The target is a MarR family transcriptional regulator from Tetrasphaera.

Target sequence: MQRLADDLVDALLAASRALVGVSSASLAEVADSLTLTQFRTLVLLAEDPDCTLGHLAKRLGVNASTAQRQVDRLVSLRLVHRREAADDRRQVSLRLTAPAERLVERVLTSRRTAIATIVGRMPTAHQQLLIEALSDFATAAGEHRQVAAAAPGW

Starting minibinder: MPSSDAEEIREFLNRAFEIMVDIEEMEENGSASEEEIERLLSSLGGISLEELKIILYLYSFDSAFSSQ

Predicted complex (target, then binder):
């Protein structure tokens, strides 16, 4: 019992290190164009087009001045457009440019491809078992996160 | 008054992200000093810059954290 549980934890930690490595390598492909926090900002804007600066600050968990500096930099890089909201000119909405969408897609696709390559090296018989086991693990982890009232996406 | 563990983790991640923005800006501007970066990291409980990046690599790809 305890030895099996220790073996499972060790296996998960090894898998997590592999996933961190894949994530780091995929982001490194655009590192001359983006920092880590800039990439995160673009991911959030891709998920919520026409997001306001105030909403973005809340999603990033940063104060308004930090969000503004991030957005100013991304606008100067031509990765984000600002525009006034149609029915409230005091609100500025934010949208990715087409180049920014392509950068996000490239990094996410590179990461997904690297993970698929790793999975493809596994014995075929084990791949379906892993899908089921990881799905169960993610559900168990998500149930704990869903108890947190401010995290509706977990 | 204790807060939930999930709320404490979210507050830590928010502060960590903000500090990483500050570090990246300092590095881009050429104004980074080892002393100032260490001061910022100590405000997170003394984690290393490498540990901060590891945490945020996972955070940056995971939309589940974005809904906090």

All structures and binding outcomes here are computed predictions, not measurements.

The first mutant carries S60I in binder helix 3, where serine rests against target Arg40 and hydrogen-bonds to it through the backbone. The substitution improves predicted affinity and is kept. Isoleucine retains both contacts and reaches target Leu36, which probably buries more hydrophobic surface. The binder shifts, and its Tyr59 loses a backbone bond to target Arg40.

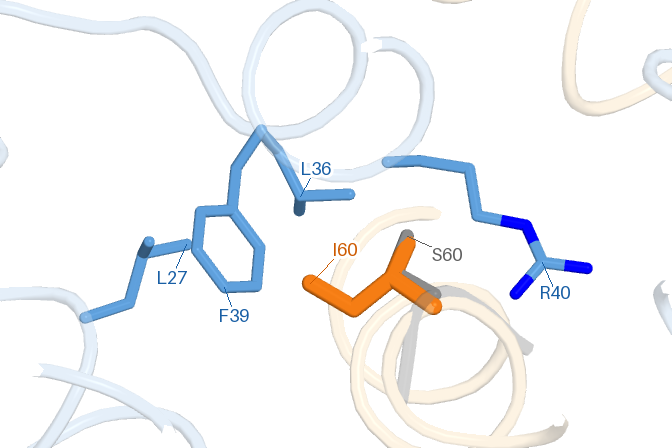
S60I, with the old side chain gray, the new one orange, and target Leu27, Leu36, Phe39 and Arg40 blue. Throughout, dashed lines are the polar contacts of just the one model drawn; a bond that most other predictions lack is treated as absent in the text.

F65W enlarges a binder loop residue with no stable target contact. This mutant is likely on par with the best design so far and is not kept. Tryptophan finds no lasting partner either.

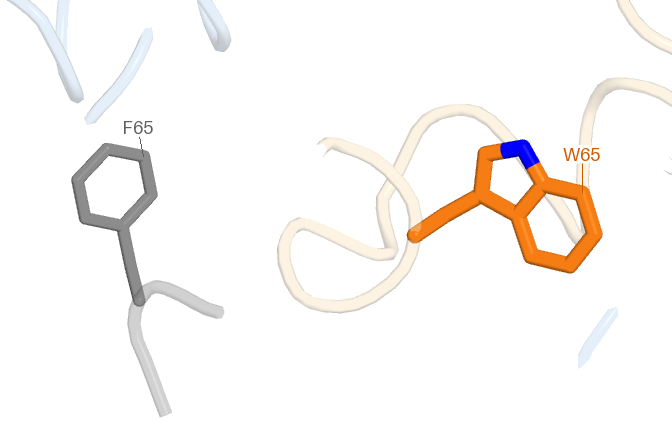
F65W, with the old binder overlaid on the new pose and no target residue close enough to draw.

M1I/D22A/E25D changes the binder's free N-terminus and two helix 1 acids that form salt bridges with target Arg69. Predicted binding is worse. The binder shifts, Ile1 grazes target His144, and Ala22 loses its bridge, although Asp25 pairs with target Arg69 and Arg73. Removing an acid beside this basic patch may be the cost.

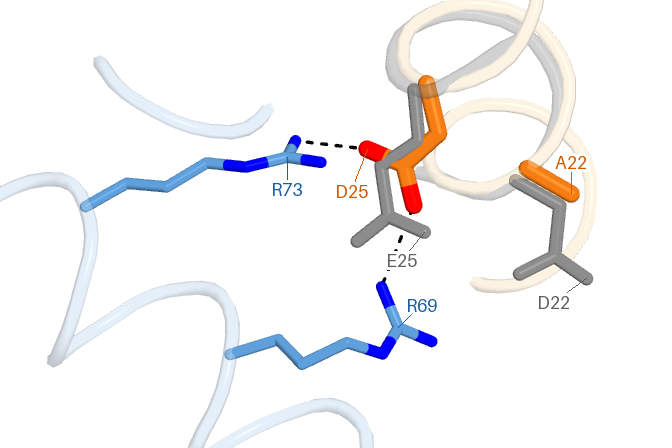
E25D and D22A beside target Arg69 and Arg73.

E25R/I54V/I60P alters residues that touch target Arg69, Val20, and Leu36 plus Arg40, respectively. Modelled binding is far lower. Binder Val54 keeps its contact, but Pro60 disengages and Arg25 sits near target Arg69, which also loses its bridge to binder Asp22 as the pose changes. Charge repulsion and proline's disruption of a helix are both plausible causes.

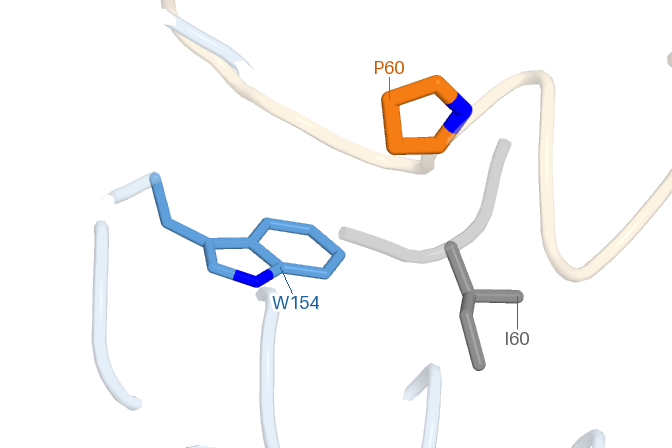
I60P near target Trp154, with the old binder overlaid on the new pose.

F17G/E25A/L58S trims binder Phe17, which lies against target Thr37, Arg40, Leu60 and Val62, along with the partners of target Arg69 and Val20. Computationally, it binds far less favorably than the best design so far. The binder cannot be placed reliably, so the loss of hydrophobic bulk and a salt bridge is only a suspected cause.

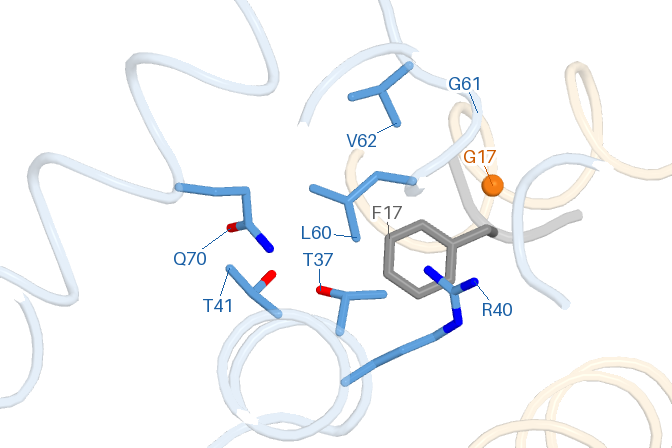
F17G, with target residues including Thr37, Arg40, Leu60 and Val62.

F17M/Y57V/Y59I replaces three binder aromatics: the same Phe17; Tyr57, against target Val20, Ser24, Leu27 and Leu36; and Tyr59, which only skims the target. Binding is predicted to improve, and all three substitutions are carried forward. Met17 covers target Thr37, Leu60 and Val62, Val57 meets target Ser23 and Leu27, and Ile59 rests on target Arg40 with a backbone hydrogen bond. Binder Glu28, Lys53 and Ile60 gain contacts, while Phe61 loses target Phe39. Slimmer side chains may let the helices settle better, though no single substitution can be credited.

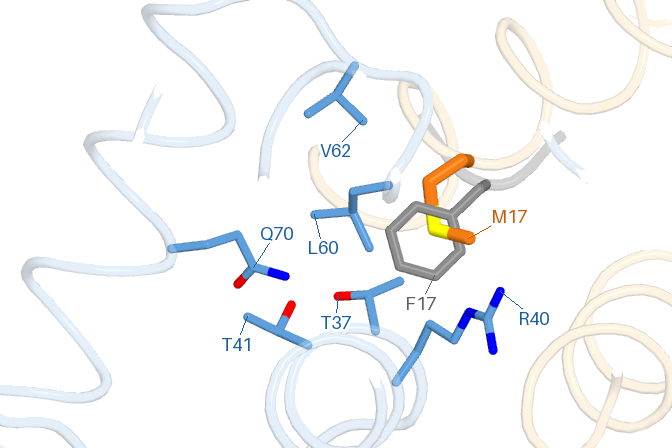
F17M among target residues including Thr37, Leu60 and Val62.

A64S changes a loop alanine that touches target Glu47 and bonds to it through the backbone. Predicted affinity is conserved, and the best design so far stands. Serine makes no lasting contact, suggesting that this loop interaction contributes little.

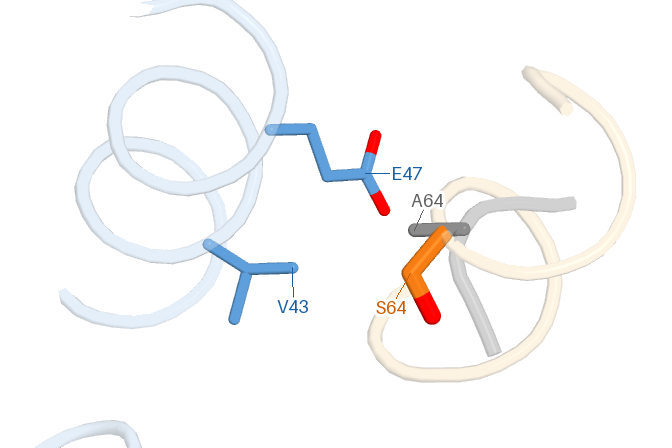
A64S near target Val43 and Glu47.

L13Y/F61L/A64Y changes that alanine along with binder Leu13, against target Trp154, and binder Phe61, nestled among target Ser23, Leu27, Val107, Leu108 and Arg111. The result is likely a far poorer binder. Tyr13 reaches target Leu60 and Tyr64 keeps the backbone bond, but Leu61 loses target Val107 and Leu108. Binder positions 17, 59 and 60 also shed contacts. An underfilled pocket at position 61 may be part of the reason.

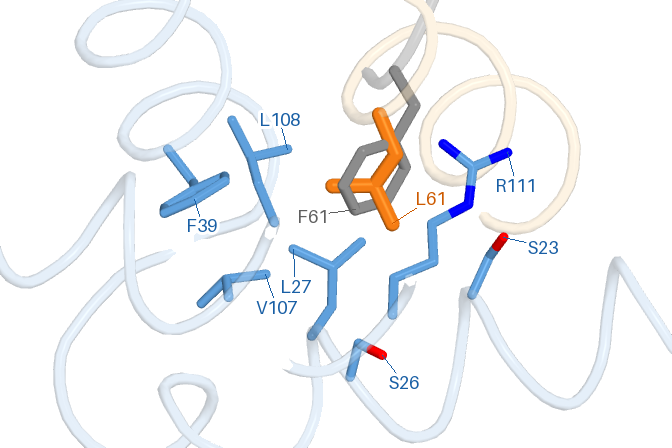
F61L among target residues including Leu27, Val107, Leu108 and Arg111.

I9L/E24Q/I59V alters binder Ile9, against target Trp154; Glu24, hydrogen-bonded to target Thr35, Thr37 and the Leu36–Thr37 backbone; and Ile59, against target Arg40. Predicted binding is far worse. Leu9 disengages, Gln24 loses the bond to target Leu36, and Val59 keeps its backbone bond but leans on target Trp154 instead of Arg40. A carboxylate probably suits this cluster of hydrogen-bond donors better than an amide, though the other substitutions may contribute.

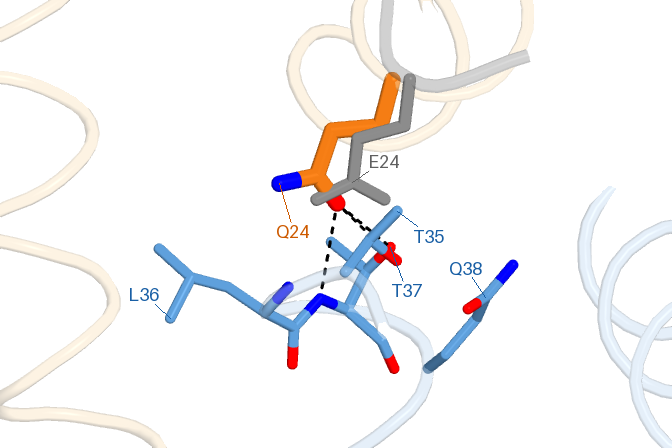
E24Q beside target Thr35, Leu36, Thr37 and Gln38.

A64K/F65I/Q68E remodels the binder's tail, where Ala64 contacts target Glu47, and Phe65 and, faintly, Gln68 touch target Leu108. Computed binding holds steady, and the mutant is set aside. Ile65 meets target Glu47, which Lys64 merely brushes, while Glu68 is free. The tail's contacts appear dispensable.

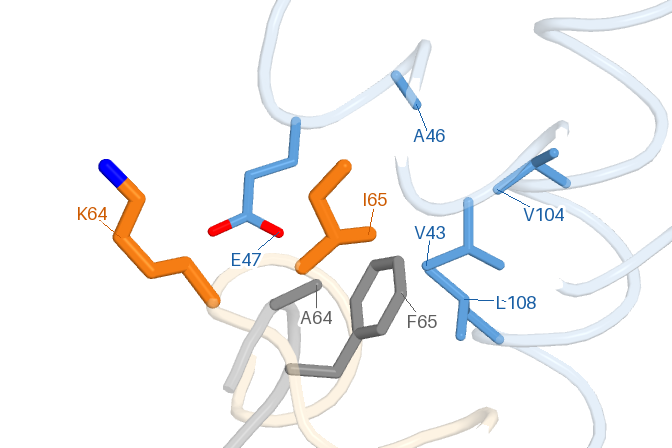
A64K and F65I near target residues including Val43, Glu47 and Leu108.

A6N/E7R/E28D changes two helix 1 residues without stable contacts and binder Glu28, which engages target Thr35, Gln38 and Arg73. Computationally, it binds comparably to the best design so far, which stays. Asn6 grazes the target, Arg7 remains free, and Asp28 keeps only the salt bridge to target Arg73, perhaps the interaction that counts there.

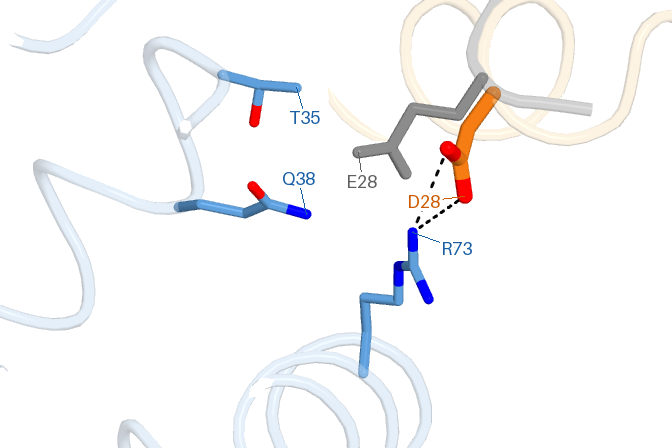
E28D beside target Thr35, Gln38 and Arg73.

E18D/F61Y/F65S shortens binder Glu18, which touches target Val62 and hydrogen-bonds to target Asn63 and Thr66, and replaces both phenylalanines that contact target Leu108. Binding is expected to weaken. Asp18 loses a bond to target Asn63 and its packing against Thr66, Tyr61 bonds to target Ser26 but leaves Val107, and Ser65 disengages. Since position 65 tolerates other changes, the shorter acid or the added hydroxyl at 61 is the likelier cause.

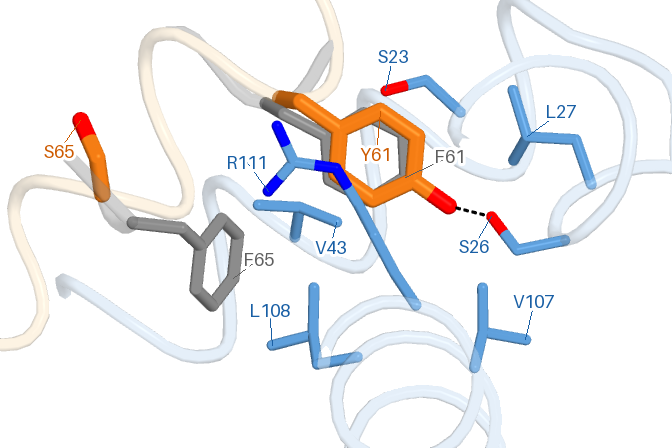
F61Y and F65S with target residues including Ser26, Val107 and Leu108.

V21I/L56M/A64S changes binder Val21, against target Thr37, Thr66 and Gln70; Leu56, which hardly reaches target Leu36 and Thr37; and the alanine beside target Glu47. Predicted affinity improves, and all three are kept. Ile21 meets the same partners with an extra carbon, Met56 settles onto target Leu36, and Ser64 is free. As A64S alone is neutral, fuller packing at 21, 56 or both probably explains the gain.

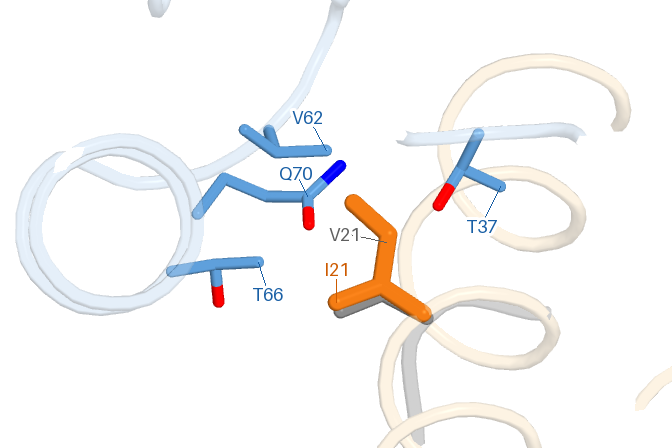
V21I among target Thr37, Val62, Thr66 and Gln70.

L13V/I21T/I60L alters binder Leu13, now without a stable contact, the new Ile21, and Ile60, which spans target Leu27, Leu36, Phe39 and Arg40. This is likely a far poorer binder than the best design so far. Val13 stays free, Thr21 keeps only target Thr66, Leu60 loses target Phe39, and binder Val57 slips off target Leu27. Reduced hydrophobic packing on both helices may be responsible.

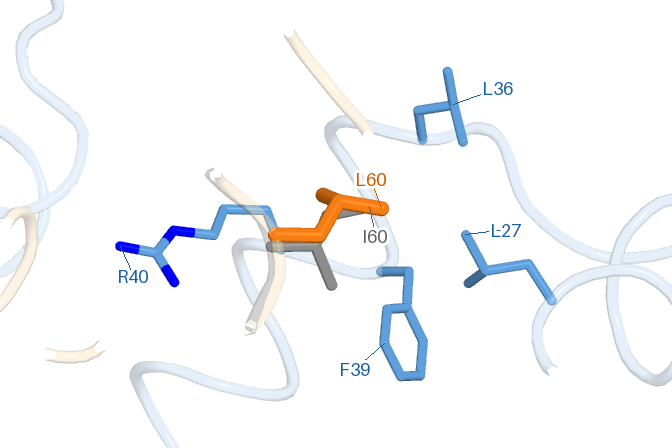
I60L beside target Leu27, Leu36, Phe39 and Arg40.

I21M/L58F/I60L changes the same two isoleucines and binder Leu58, which grazes target Val20. Predicted binding is worse. Met21 trades target Gln70 for Leu60 and Val62, while binder Met17 loses target Leu60. Phe58 remains peripheral, and binder Leu60 again misses target Phe39. Isoleucine's shape therefore seems to matter beyond its hydrophobicity, though neither site is tested alone here.

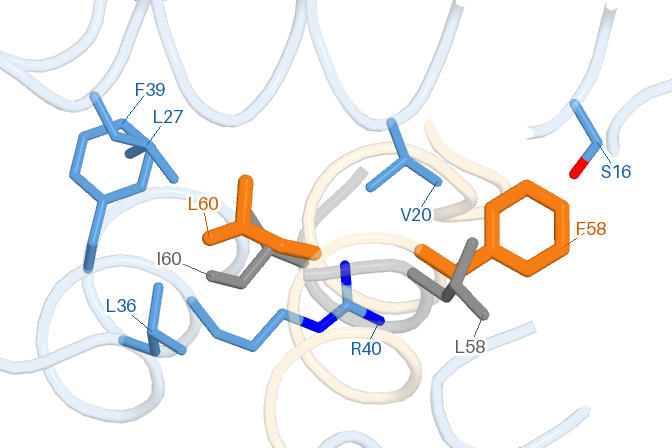
I60L and L58F with target residues including Val20, Leu36 and Phe39.

R10K/L58F/F65A changes a free arginine and two residues that only brush target Val20 and Arg59, respectively. Modelled binding is steady, and the substitutions are not retained. None of the new residues holds a contact, consistent with positions outside the core interface.

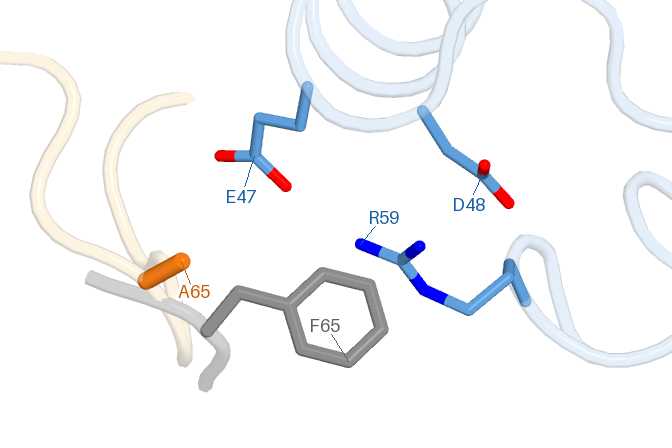
F65A near target Glu47, Asp48 and Arg59.

L13G/I59V/F61L replaces the binder's free Leu13, its Ile59 against target Arg40, and its pocket-filling Phe61. Computed binding is far less favorable. The binder shifts, bringing its Leu58 onto target Val20, and Gly13 skims target Trp154. Val59 again leans on target Trp154 instead of Arg40, and Leu61 again loses target Val107 and Leu108, despite gaining target Phe39 and a backbone bond to Arg111. These recurring losses may explain the drop, as may glycine destabilizing helix 1.

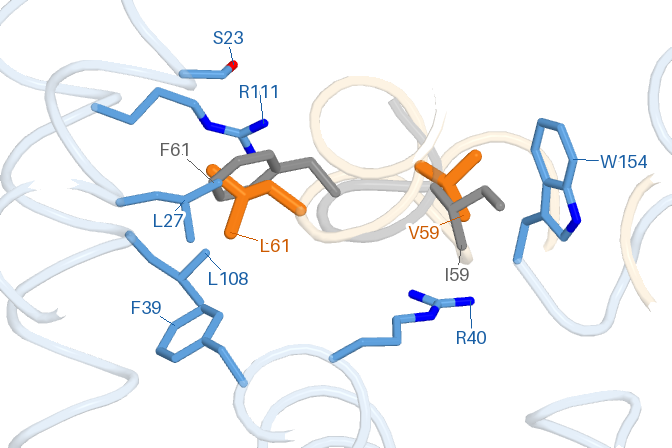
F61L and I59V with target residues including Phe39, Arg40, Arg111 and Trp154.

The best design overall carries F17M/V21I/L56M/Y57V/Y59I/S60I/A64S and is predicted to bind far better than the starting minibinder.

Final sequence: MPSSDAEEIREFLNRAMEIMIDIEEMEENGSASEEEIERLLSSLGGISLEELKIIMVLIIFDSSFSSQ

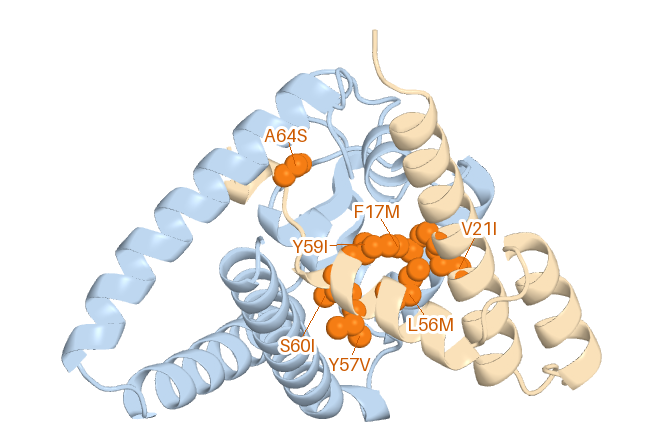
The final complex, with the target pale blue, the binder pale orange, and side chains that differ from the start as orange spheres.

The predictions favor a binder that grips this target with two helices, although most preferences are inferred from combined substitutions. On helix 1, they favor Met17 and Ile21 against the surface around target Thr37, glutamates at 18 and 24 for hydrogen bonding, and acids at 22, 25 and 28 facing target Arg69 and Arg73. On helix 3, they favor hydrophobic side chains: Met56 on target Leu36, Val57 on target Leu27, isoleucines at 59 and 60 around target Arg40, and Phe61 reaching target Val107 and Leu108.

Binder positions 6, 7, 10, 58, 64, 65 and 68 appear tolerant. The predictions argue against positive charge facing target Arg69, shortening binder Glu18, neutralizing the interface acids, placing glycine or proline in the contacting helices, and even conservative swaps away from the binder's Ile21, Ile59, Ile60 and Phe61.